Interviewer: Which surface of the target does the binder cover?

Designer: The target is a RidA family protein from Alphaproteobacteria, and the modelled site spans a strand near its N-terminus, neighbouring loops and one face of a helix. All structures and binding effects here are computed, not measured.

Interviewer: The target sequence is MTKLAFGKSHVPLSPAVRAGDFVFVSGQVPTDAKGSVVAGGIEEQTRQVLDNIKSALALAGCDLADVVKTTVILADARDFGPFNKVYATYFPQDPPARTTLEARLMIDIKIEIEAIAFKPQ

The starting nanobody, numbered sequentially along its chain, is QVQLVESGGGLVQAGGSLRLSCTASGRTFRLSAAAWFRQAPGKEREFLATVEWDDGRTYYMDSVKGRFTISRDKGKNTVYLQMDSLKPEDTAVYYCTAYLESYFNLFYWGQGTQVTVSS

Here is the predicted structure of the unmutated complex.
């Protein structure tokens, strides 16, 4: 099995890693191009996180349709409904398998999502 | 701040070719990857191709594979898109993106360059 890392980070992670037919995307946070957490609530932050996942998938030649698993971490379980409404617009067909949990995140944000994609080369 | 400037767009006949360029400039930064997207009128922005900055590995969407070639010049901080065998369906605003080596996967976008392919 061949392992290829894509992109670089100032911390010990790769934005994306391909292992065979699978691509693993590091947990994405709701930061904009300046590295600032976007203003607004869970809906705005969910959009930003999912857009960041799309960009990270592109590093390894994948898009959202290739995602087979997501893990969603919410800072507040009461945000599930509004989060889920936005999430559904990014996965309108055959959504990936999903784990959703509530946990304290490493920075002051409402949501973090990691993804696994499957795309045979 | 990093600024991306696209160039090379314009009007071209079907079957023709264009080469787009996108140059990243600004104070101290390190690129990790670059990509091209496009957006046709009334459609969502579409990923086309990406290039890894250090080793030059590329990935293409099937819709452009074989017709479009992404490349980069590390010394000039420039990414290119060579577009051959152009079709009217390729008419769109083309955007480059740059991924910076950072703590939070910073992505910068150019303002876009229009490509119009006449039949």
């Amino acid at each position: 099995m061949t392992k290829l890392a894509f992109g670089k980070s100032h911390v010990p992670l790769s934005p994306a890693v391909r292992a065979g037919d699978f691509v693993f995307v590091s947990g994405q946070v709701p930061t904009d191009a300046k590295g600032s957490v976007v203003a607004g609530g869970i809906e705005e932050q969910t959009r930003q996180v999912l857009d960041n996942i799309k960009s990270a998938l592109a590093l390894a030649g994948c898009d959202l349709a290739d995602v087979v698993k997501t893990t969603v971490i919410l800072a507040d379980a009461r945000d599930f409904g509004p989060f889920n409404k936005v999430y559904a617009t990014y996965f309108p067909q055959d959504p990936p398998a999903r784990t959703t949990l509530e946990a304290r995140l490493m920075i002051d944000i409402k949501i973090e999502i990691e993804a696994i994609a499957f795309k045979p080369q | 701040q990093v600024q991306l400037v696209e160039s090379g767009g314009g009007l071209v006949q079907a079957g023709g070719s264009l080469r787009l360029s996108c140059t990243a400039s600004g104070r101290t930064f390190r690129l990790s990857a670059a990509a091209w997207f496009r957006q046709a009128p009334g459609k969502e922005r579409e990923f086309l191709a990406t290039v890894e900055w250090d080793d030059g590995r590329t990935y293409y969407m099937d819709s452009v594979k074989g017709r479009f070639t992404i490349s980069r010049d590390k010394g000039k901080n420039t990414v290119y898109l060579q577009m051959d065998s152009l079709k009217p369906e390729d008419t769109a605003v083309y955007y480059c993106t740059a991924y910076l080596e950072s703590y939070f996967n910073l992505f910068y976008w150019g303002q876009g360059t229009q490509v119009t392919v006449s039949s």

The first candidate is Y103F/N105Y, in CDR3. Is it predicted to outperform the start?

Designer: The start, our initial baseline, has no reliable pose, so its contacts are unknown. The candidate is predicted to underperform, and it has no reliable pose either.

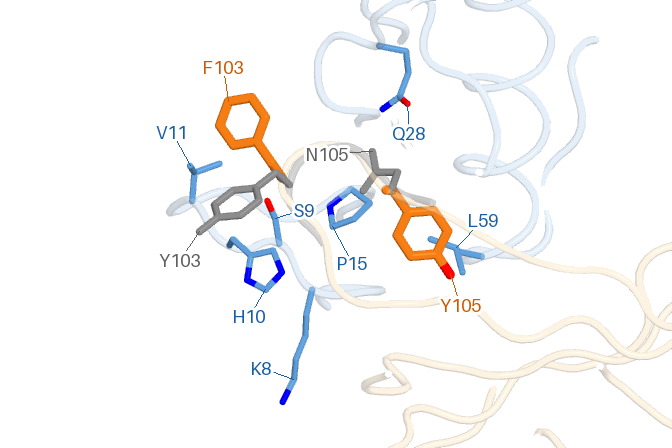
Y103F/N105Y near target H10, P15 and Q28, with old side chains gray, new ones orange and target residues blue. Dashes in these pictures mark polar contacts in a single prediction; some don't hold up in repeat predictions, and the text doesn't count them.

Interviewer: Suppose R57I/Y99M/E101S/N105S goes into CDR2 and CDR3. Does predicted binding drop?

Designer: Yes, it drops. The placement remains uncertain, so contacts cannot explain why.

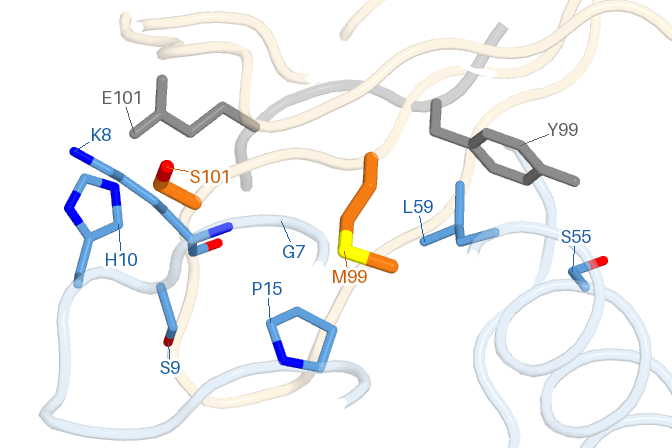
Y99M/E101S near target K8, H10, P15 and L59.

Interviewer: Should I prioritize L106W/F107Y, in CDR3?

Designer: No, predicted binding falls. These larger side chains still yield no settled pose.

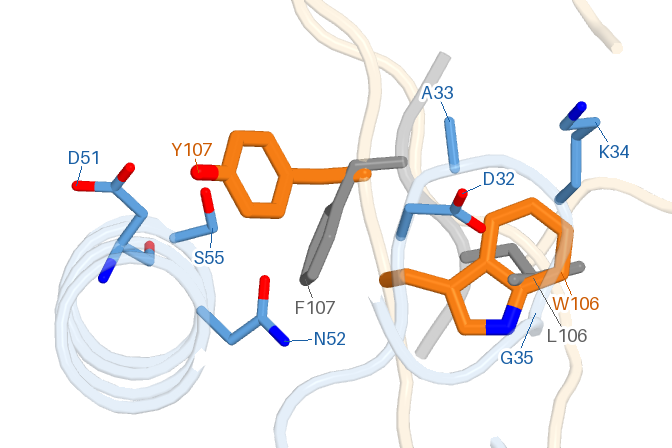
L106W/F107Y near target A33, G35, N52 and S55.

Interviewer: Is R57L/Y59H, in CDR2, better, worse or equivalent?

Designer: It is predicted to be worse, again without a dependable structure to interpret.

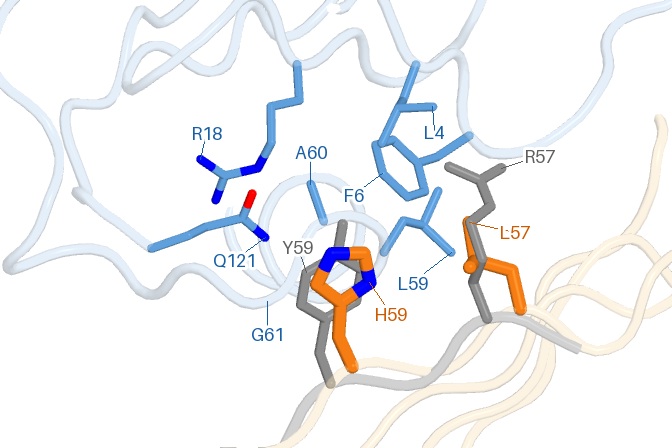
R57L/Y59H near target L4, F6 and R18.

Interviewer: Is Y59R alone expected to engage the target more strongly?

Designer: No, less strongly in the prediction. Trading the ring for a positive charge leaves the pose unresolved.

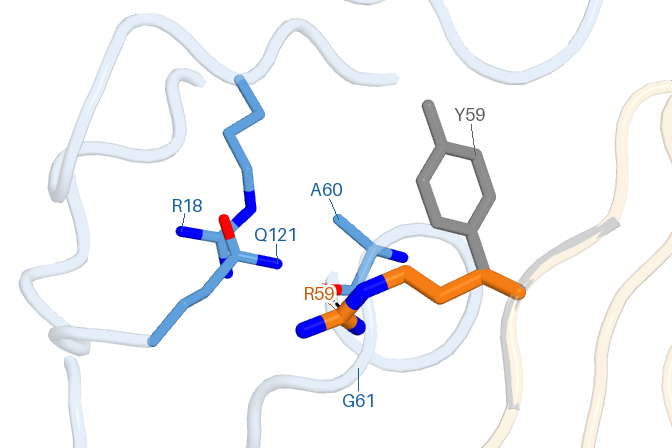
Y59R near target R18 and Q121, with the old binder laid onto the new pose.

Interviewer: Does E52N/L100A, in CDR2 and CDR3, make the modelled binder less effective?

Designer: No, it is predicted to be far more effective and becomes the baseline. A defined pose appears, with binder N52 hydrogen-bonding to the backbone of target A5 and G7, while A100 makes no lasting contact. An amide can donate hydrogen bonds where a carboxylate cannot, which may suit this backbone, though neither mutation is tested alone.

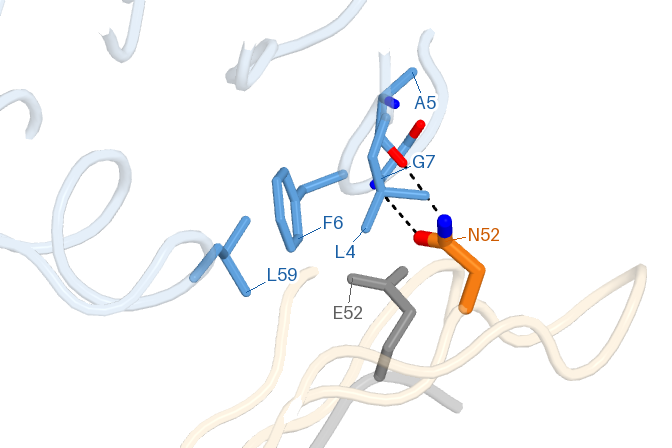
E52N near target A5, F6 and G7.

Interviewer: Is T50N/Y99F expected to outperform that baseline?

Designer: T50, in CDR2, rests on target F6 and hydrogen-bonds to the L59 backbone. Y99, in CDR3, lies against target G7, K8, P15 and L59. The candidate is predicted to underperform by far, and its pose becomes uncertain. Both mutations remove a hydroxyl, and either could be responsible.

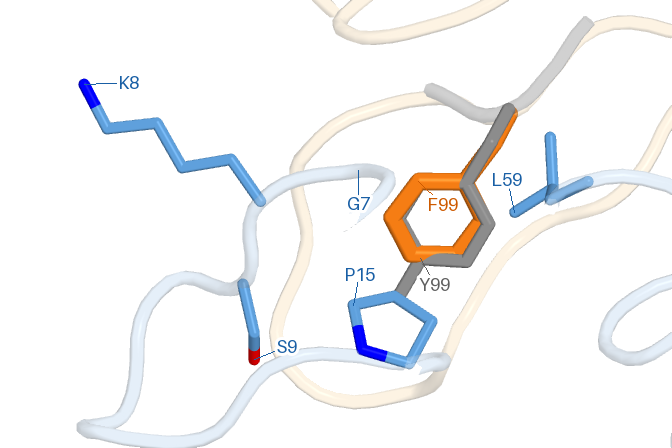
Y99F near target G7, K8, P15 and L59.

Interviewer: With Y103S, is binding expected to drop?

Designer: The Y103 ring lies on target H10 and V11. Yes, a drop is predicted. Serine only grazes that loop, and the binder also loses S102's backbone bond to target H10 and F107's contact with target N52. The ring may help steady CDR3.

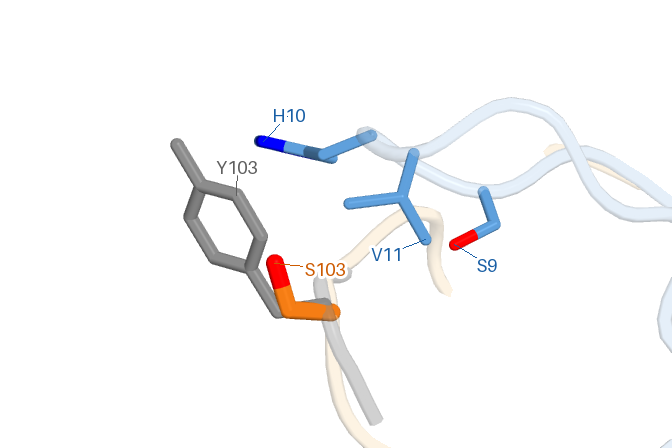
Y103S near target S9, H10 and V11.

Interviewer: Does E101Y/Y103E/L106E/Y108I deserve priority?

Designer: In CDR3, E101 and Y103 cover target K8 through V11, while L106 and Y108 touch target A33, Y108 also bonding to its backbone. No, predicted binding falls sharply. No reliable pose remains, perhaps because two packing residues become charged.

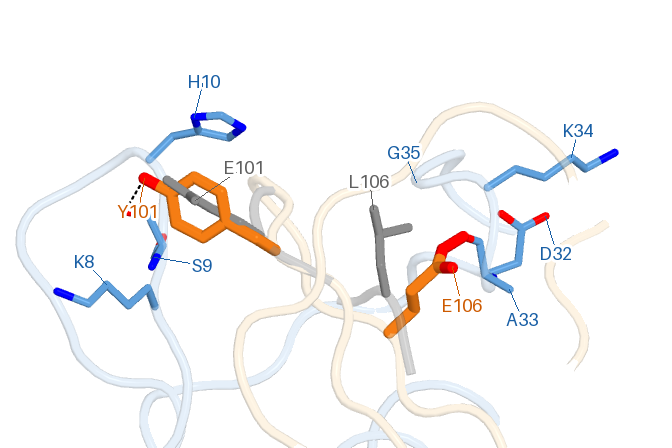
E101Y/L106E near target K8, H10 and A33.

Interviewer: How does Y59F/Y99R/L106R/Y108R compare?

Designer: Y59 sits against target L4, F6 and R18 and hydrogen-bonds to R18 and Q121. Y99 meets target G7, K8, P15 and L59, and the other two meet target A33. This is predicted to be a far worse binder, with no settled pose. The lost hydroxyl bonds or the added positive charges could contribute.

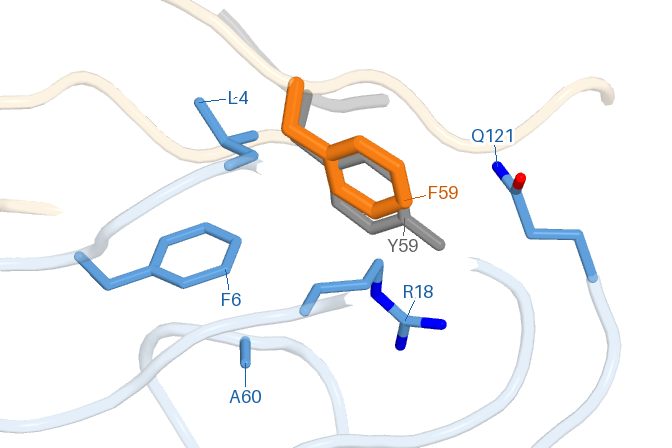
Y59F near target F6, R18 and Q121.

Interviewer: Will Y99Q alone strengthen predicted engagement?

Designer: It removes the ring lying on target G7, K8, P15 and L59. Yes, predicted binding is stronger, making this the baseline. Glutamine keeps target P15 and L59 and hydrogen-bonds to the K8 backbone, so a slimmer, neutral polar side chain may fit better. Meanwhile N105 trades a bond to target Q28 for contact with P15, and L106 leaves target A33.

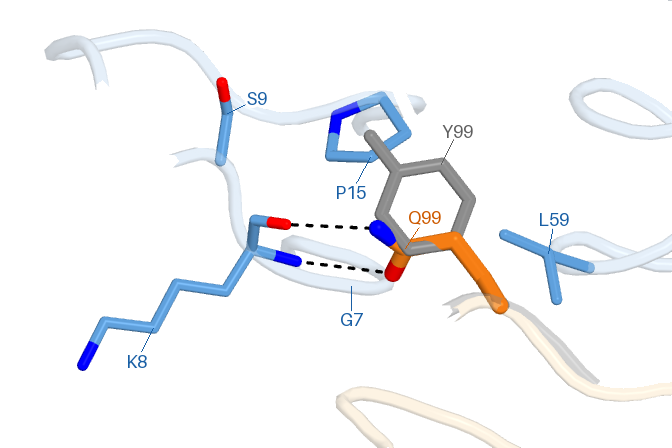
Y99Q near target K8, P15 and L59.

Interviewer: Is the binder expected to be less effective with R30S/N52E/W53L/Q99Y?

Designer: R30, in CDR1, and W53, in CDR2, have no stable contacts. Binder N52 bonds to the target backbone at A5 and G7, and Q99 at K8. Yes, it is predicted to be much less effective. E52 touches target F6 and keeps only the G7 bond, while Y99 retains the bond to target K8. Binder S32, R57 and N105 also lose contacts. The two reversions plausibly contribute, but neither is isolated here.

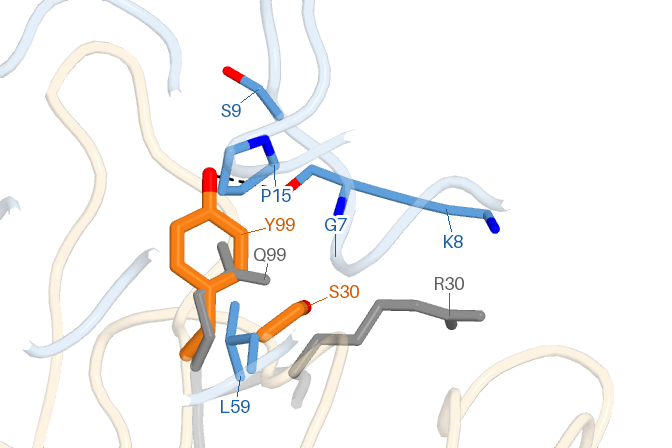
R30S/Q99Y near target G7, K8, P15 and L59.

Interviewer: Does S102W, in CDR3, beat the baseline?

Designer: S102 hydrogen-bonds through its backbone to target S9 and H10. No, predicted performance is on par, so serine stays. Tryptophan keeps both bonds and adds packing against target H10, suggesting that the backbone matters more than the side chain here.

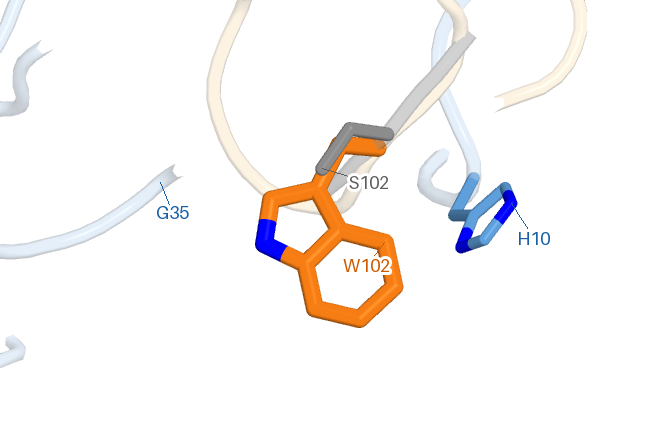
S102W near target H10 and G35.

Interviewer: Assume R57M/Y103R is introduced. Does predicted binding drop?

Designer: R57 touches target L4, and Y103 now touches target V11. No, binding is predicted to rise, and both mutations carry forward. M57 reaches target L4 and F6, whereas R103 only brushes target S9 through V11. Methionine plausibly suits that hydrophobic patch, though the two effects cannot be separated.

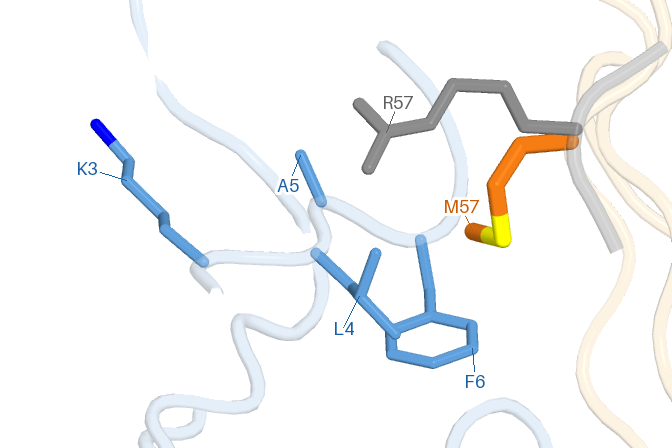
R57M near target L4 and F6.

Interviewer: Should I favor N52E/M57R?

Designer: Binder N52 bonds to the backbone of target A5 and G7, and M57 covers target L4 and F6. No, predicted binding falls. E52 touches target F6 and keeps the G7 bond but loses A5, while R57 exchanges its packing for a bond to the target A5 backbone. This strand may prefer uncharged partners.

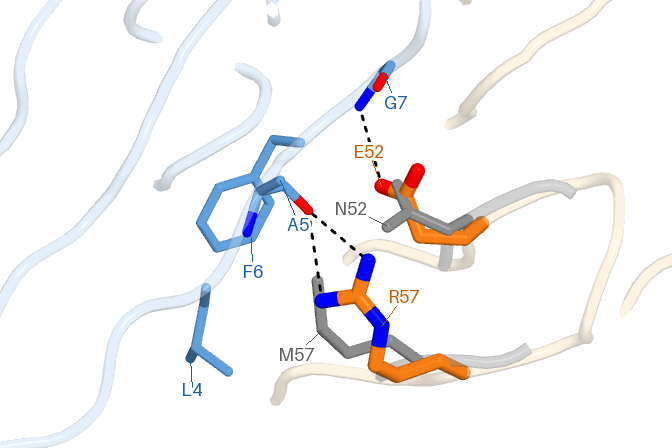
N52E/M57R near target L4, A5, F6 and G7.

Interviewer: Is A35Y/D54I better, worse or equivalent?

Designer: A35, in CDR1, has no consistent contact, while D54, in CDR2, forms a salt bridge with target K8. The prediction is far worse, with no trustworthy pose. Crowding by tyrosine or loss of the charge pair could explain it.

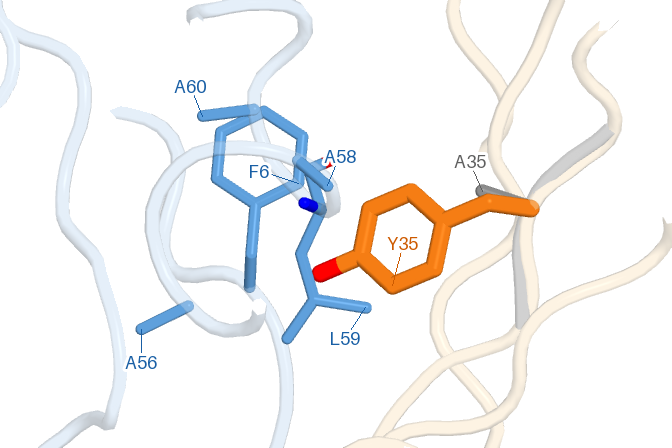
A35Y near target F6, A58 and L59, with the variant laid onto the earlier design's pose.

Interviewer: Is S32G/W53F/S102G/R103Y predicted to bind more strongly?

Designer: S32, in CDR1, touches target G7 and K8, and W53 has no regular partner. S102 bonds to target S9 and H10, and R103 skims that loop. Yes, predicted binding is stronger, and this becomes the baseline. Y103 lies on target H10 and V11 again, and G102 keeps the backbone bonds. G32 makes little contact and F53 none that lasts. Elsewhere, D54 and Q99 gain packing while E101 loses some. The restored ring may help, but its share is unknown.

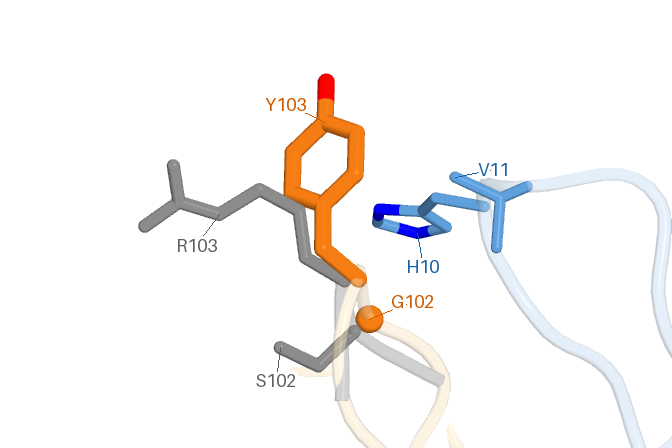
S102G/R103Y near target H10 and V11.

Interviewer: Is G32L/Y59F/Q99W/Y103Q expected to make it less effective?

Designer: G32 grazes target G7 and K8, Y59 bonds to target R18, Q99 bonds to the target K8 backbone, and Y103 covers target H10 and V11. Yes, it is predicted to be far less effective. L32, F59 and W99 all make packing contacts, but those two hydrogen bonds vanish, as do G102's, and Q103 has no steady partner. New bonds from R30 and E101 to the target backbone apparently cannot compensate.

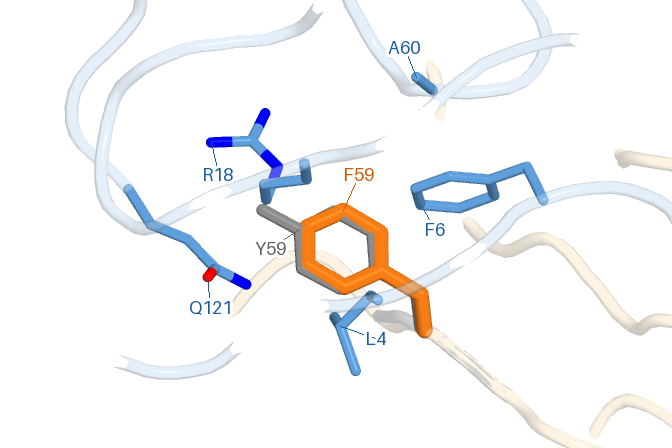
Y59F near target L4, F6, R18 and Q121.

Interviewer: With D54V/Q99R, is binding predicted to drop?

Designer: D54 pairs with target K8, while Q99 bonds to that lysine's backbone and touches target G7, P15 and L59. Yes, a large drop is predicted. V54 still touches the lysine but cannot form a salt bridge. R99 keeps the bond and packing apart from target G7, and G102's backbone pairing shifts from target H10 to K8. Removing an acid and adding a base beside a lysine is probably unfavorable.

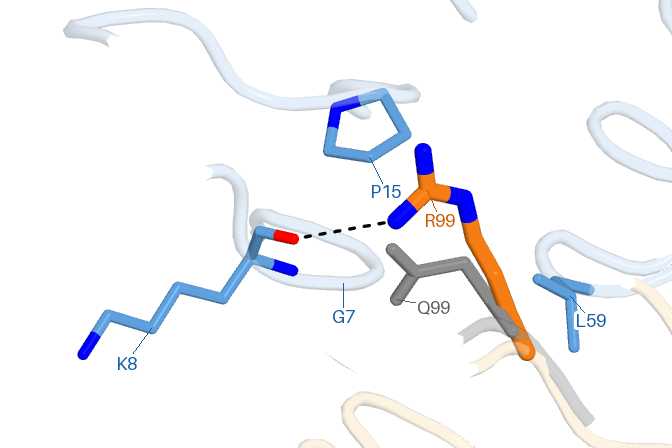
Q99R near target G7, K8, P15 and L59.

Interviewer: Which design comes out best overall?

Designer: The one carrying S32G/E52N/W53F/R57M/Y99Q/L100A/S102G, with its original Y103 restored. It is predicted to bind far better than the start, with a confidently modelled interface.

Its sequence is QVQLVESGGGLVQAGGSLRLSCTASGRTFRLGAAAWFRQAPGKEREFLATVNFDDGMTYYMDSVKGRFTISRDKGKNTVYLQMDSLKPEDTAVYYCTAQAEGYFNLFYWGQGTQVTVSS

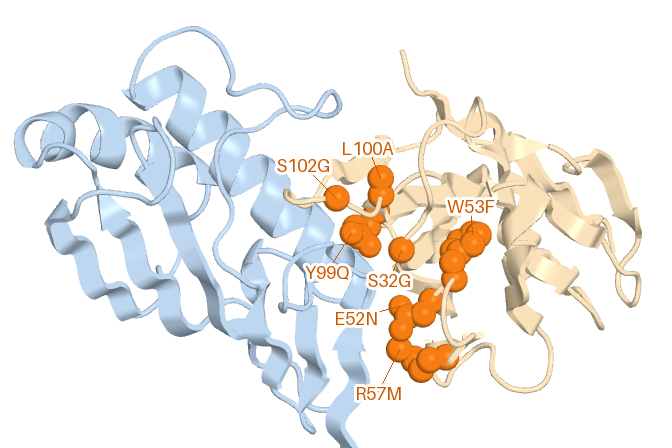
The final complex, with the target pale blue, the binder pale orange and side chains that differ from the start as orange spheres.

Interviewer: What does this target want from a binder?

Designer: In CDR2, the predictions favor a neutral amide at 52 for the target backbone, an acid at 54 for target K8, and a hydrophobic side chain at 57 for target L4 and F6. T50 and Y59 combine packing with hydrogen bonds to target L59 and R18, respectively.

In CDR3, they favor glutamine at 99, a backbone at 102 that pairs with target H10, and tyrosine at 103. Binder F104 adds packing on target V29, T31 and I107, and Y108 holds target A33. Binder F107 and framework residues F37 and W109 lie against the target helix.

Single mutations support the choices at 99 and 103, while most other preferences are inferred from combined changes or contacts alone. With that caution, the predictions argue against charges at 52 and 57, losing the acid at 54, bulk at 35, and giving up the hydrogen bonds at 59 and 99 for packing alone.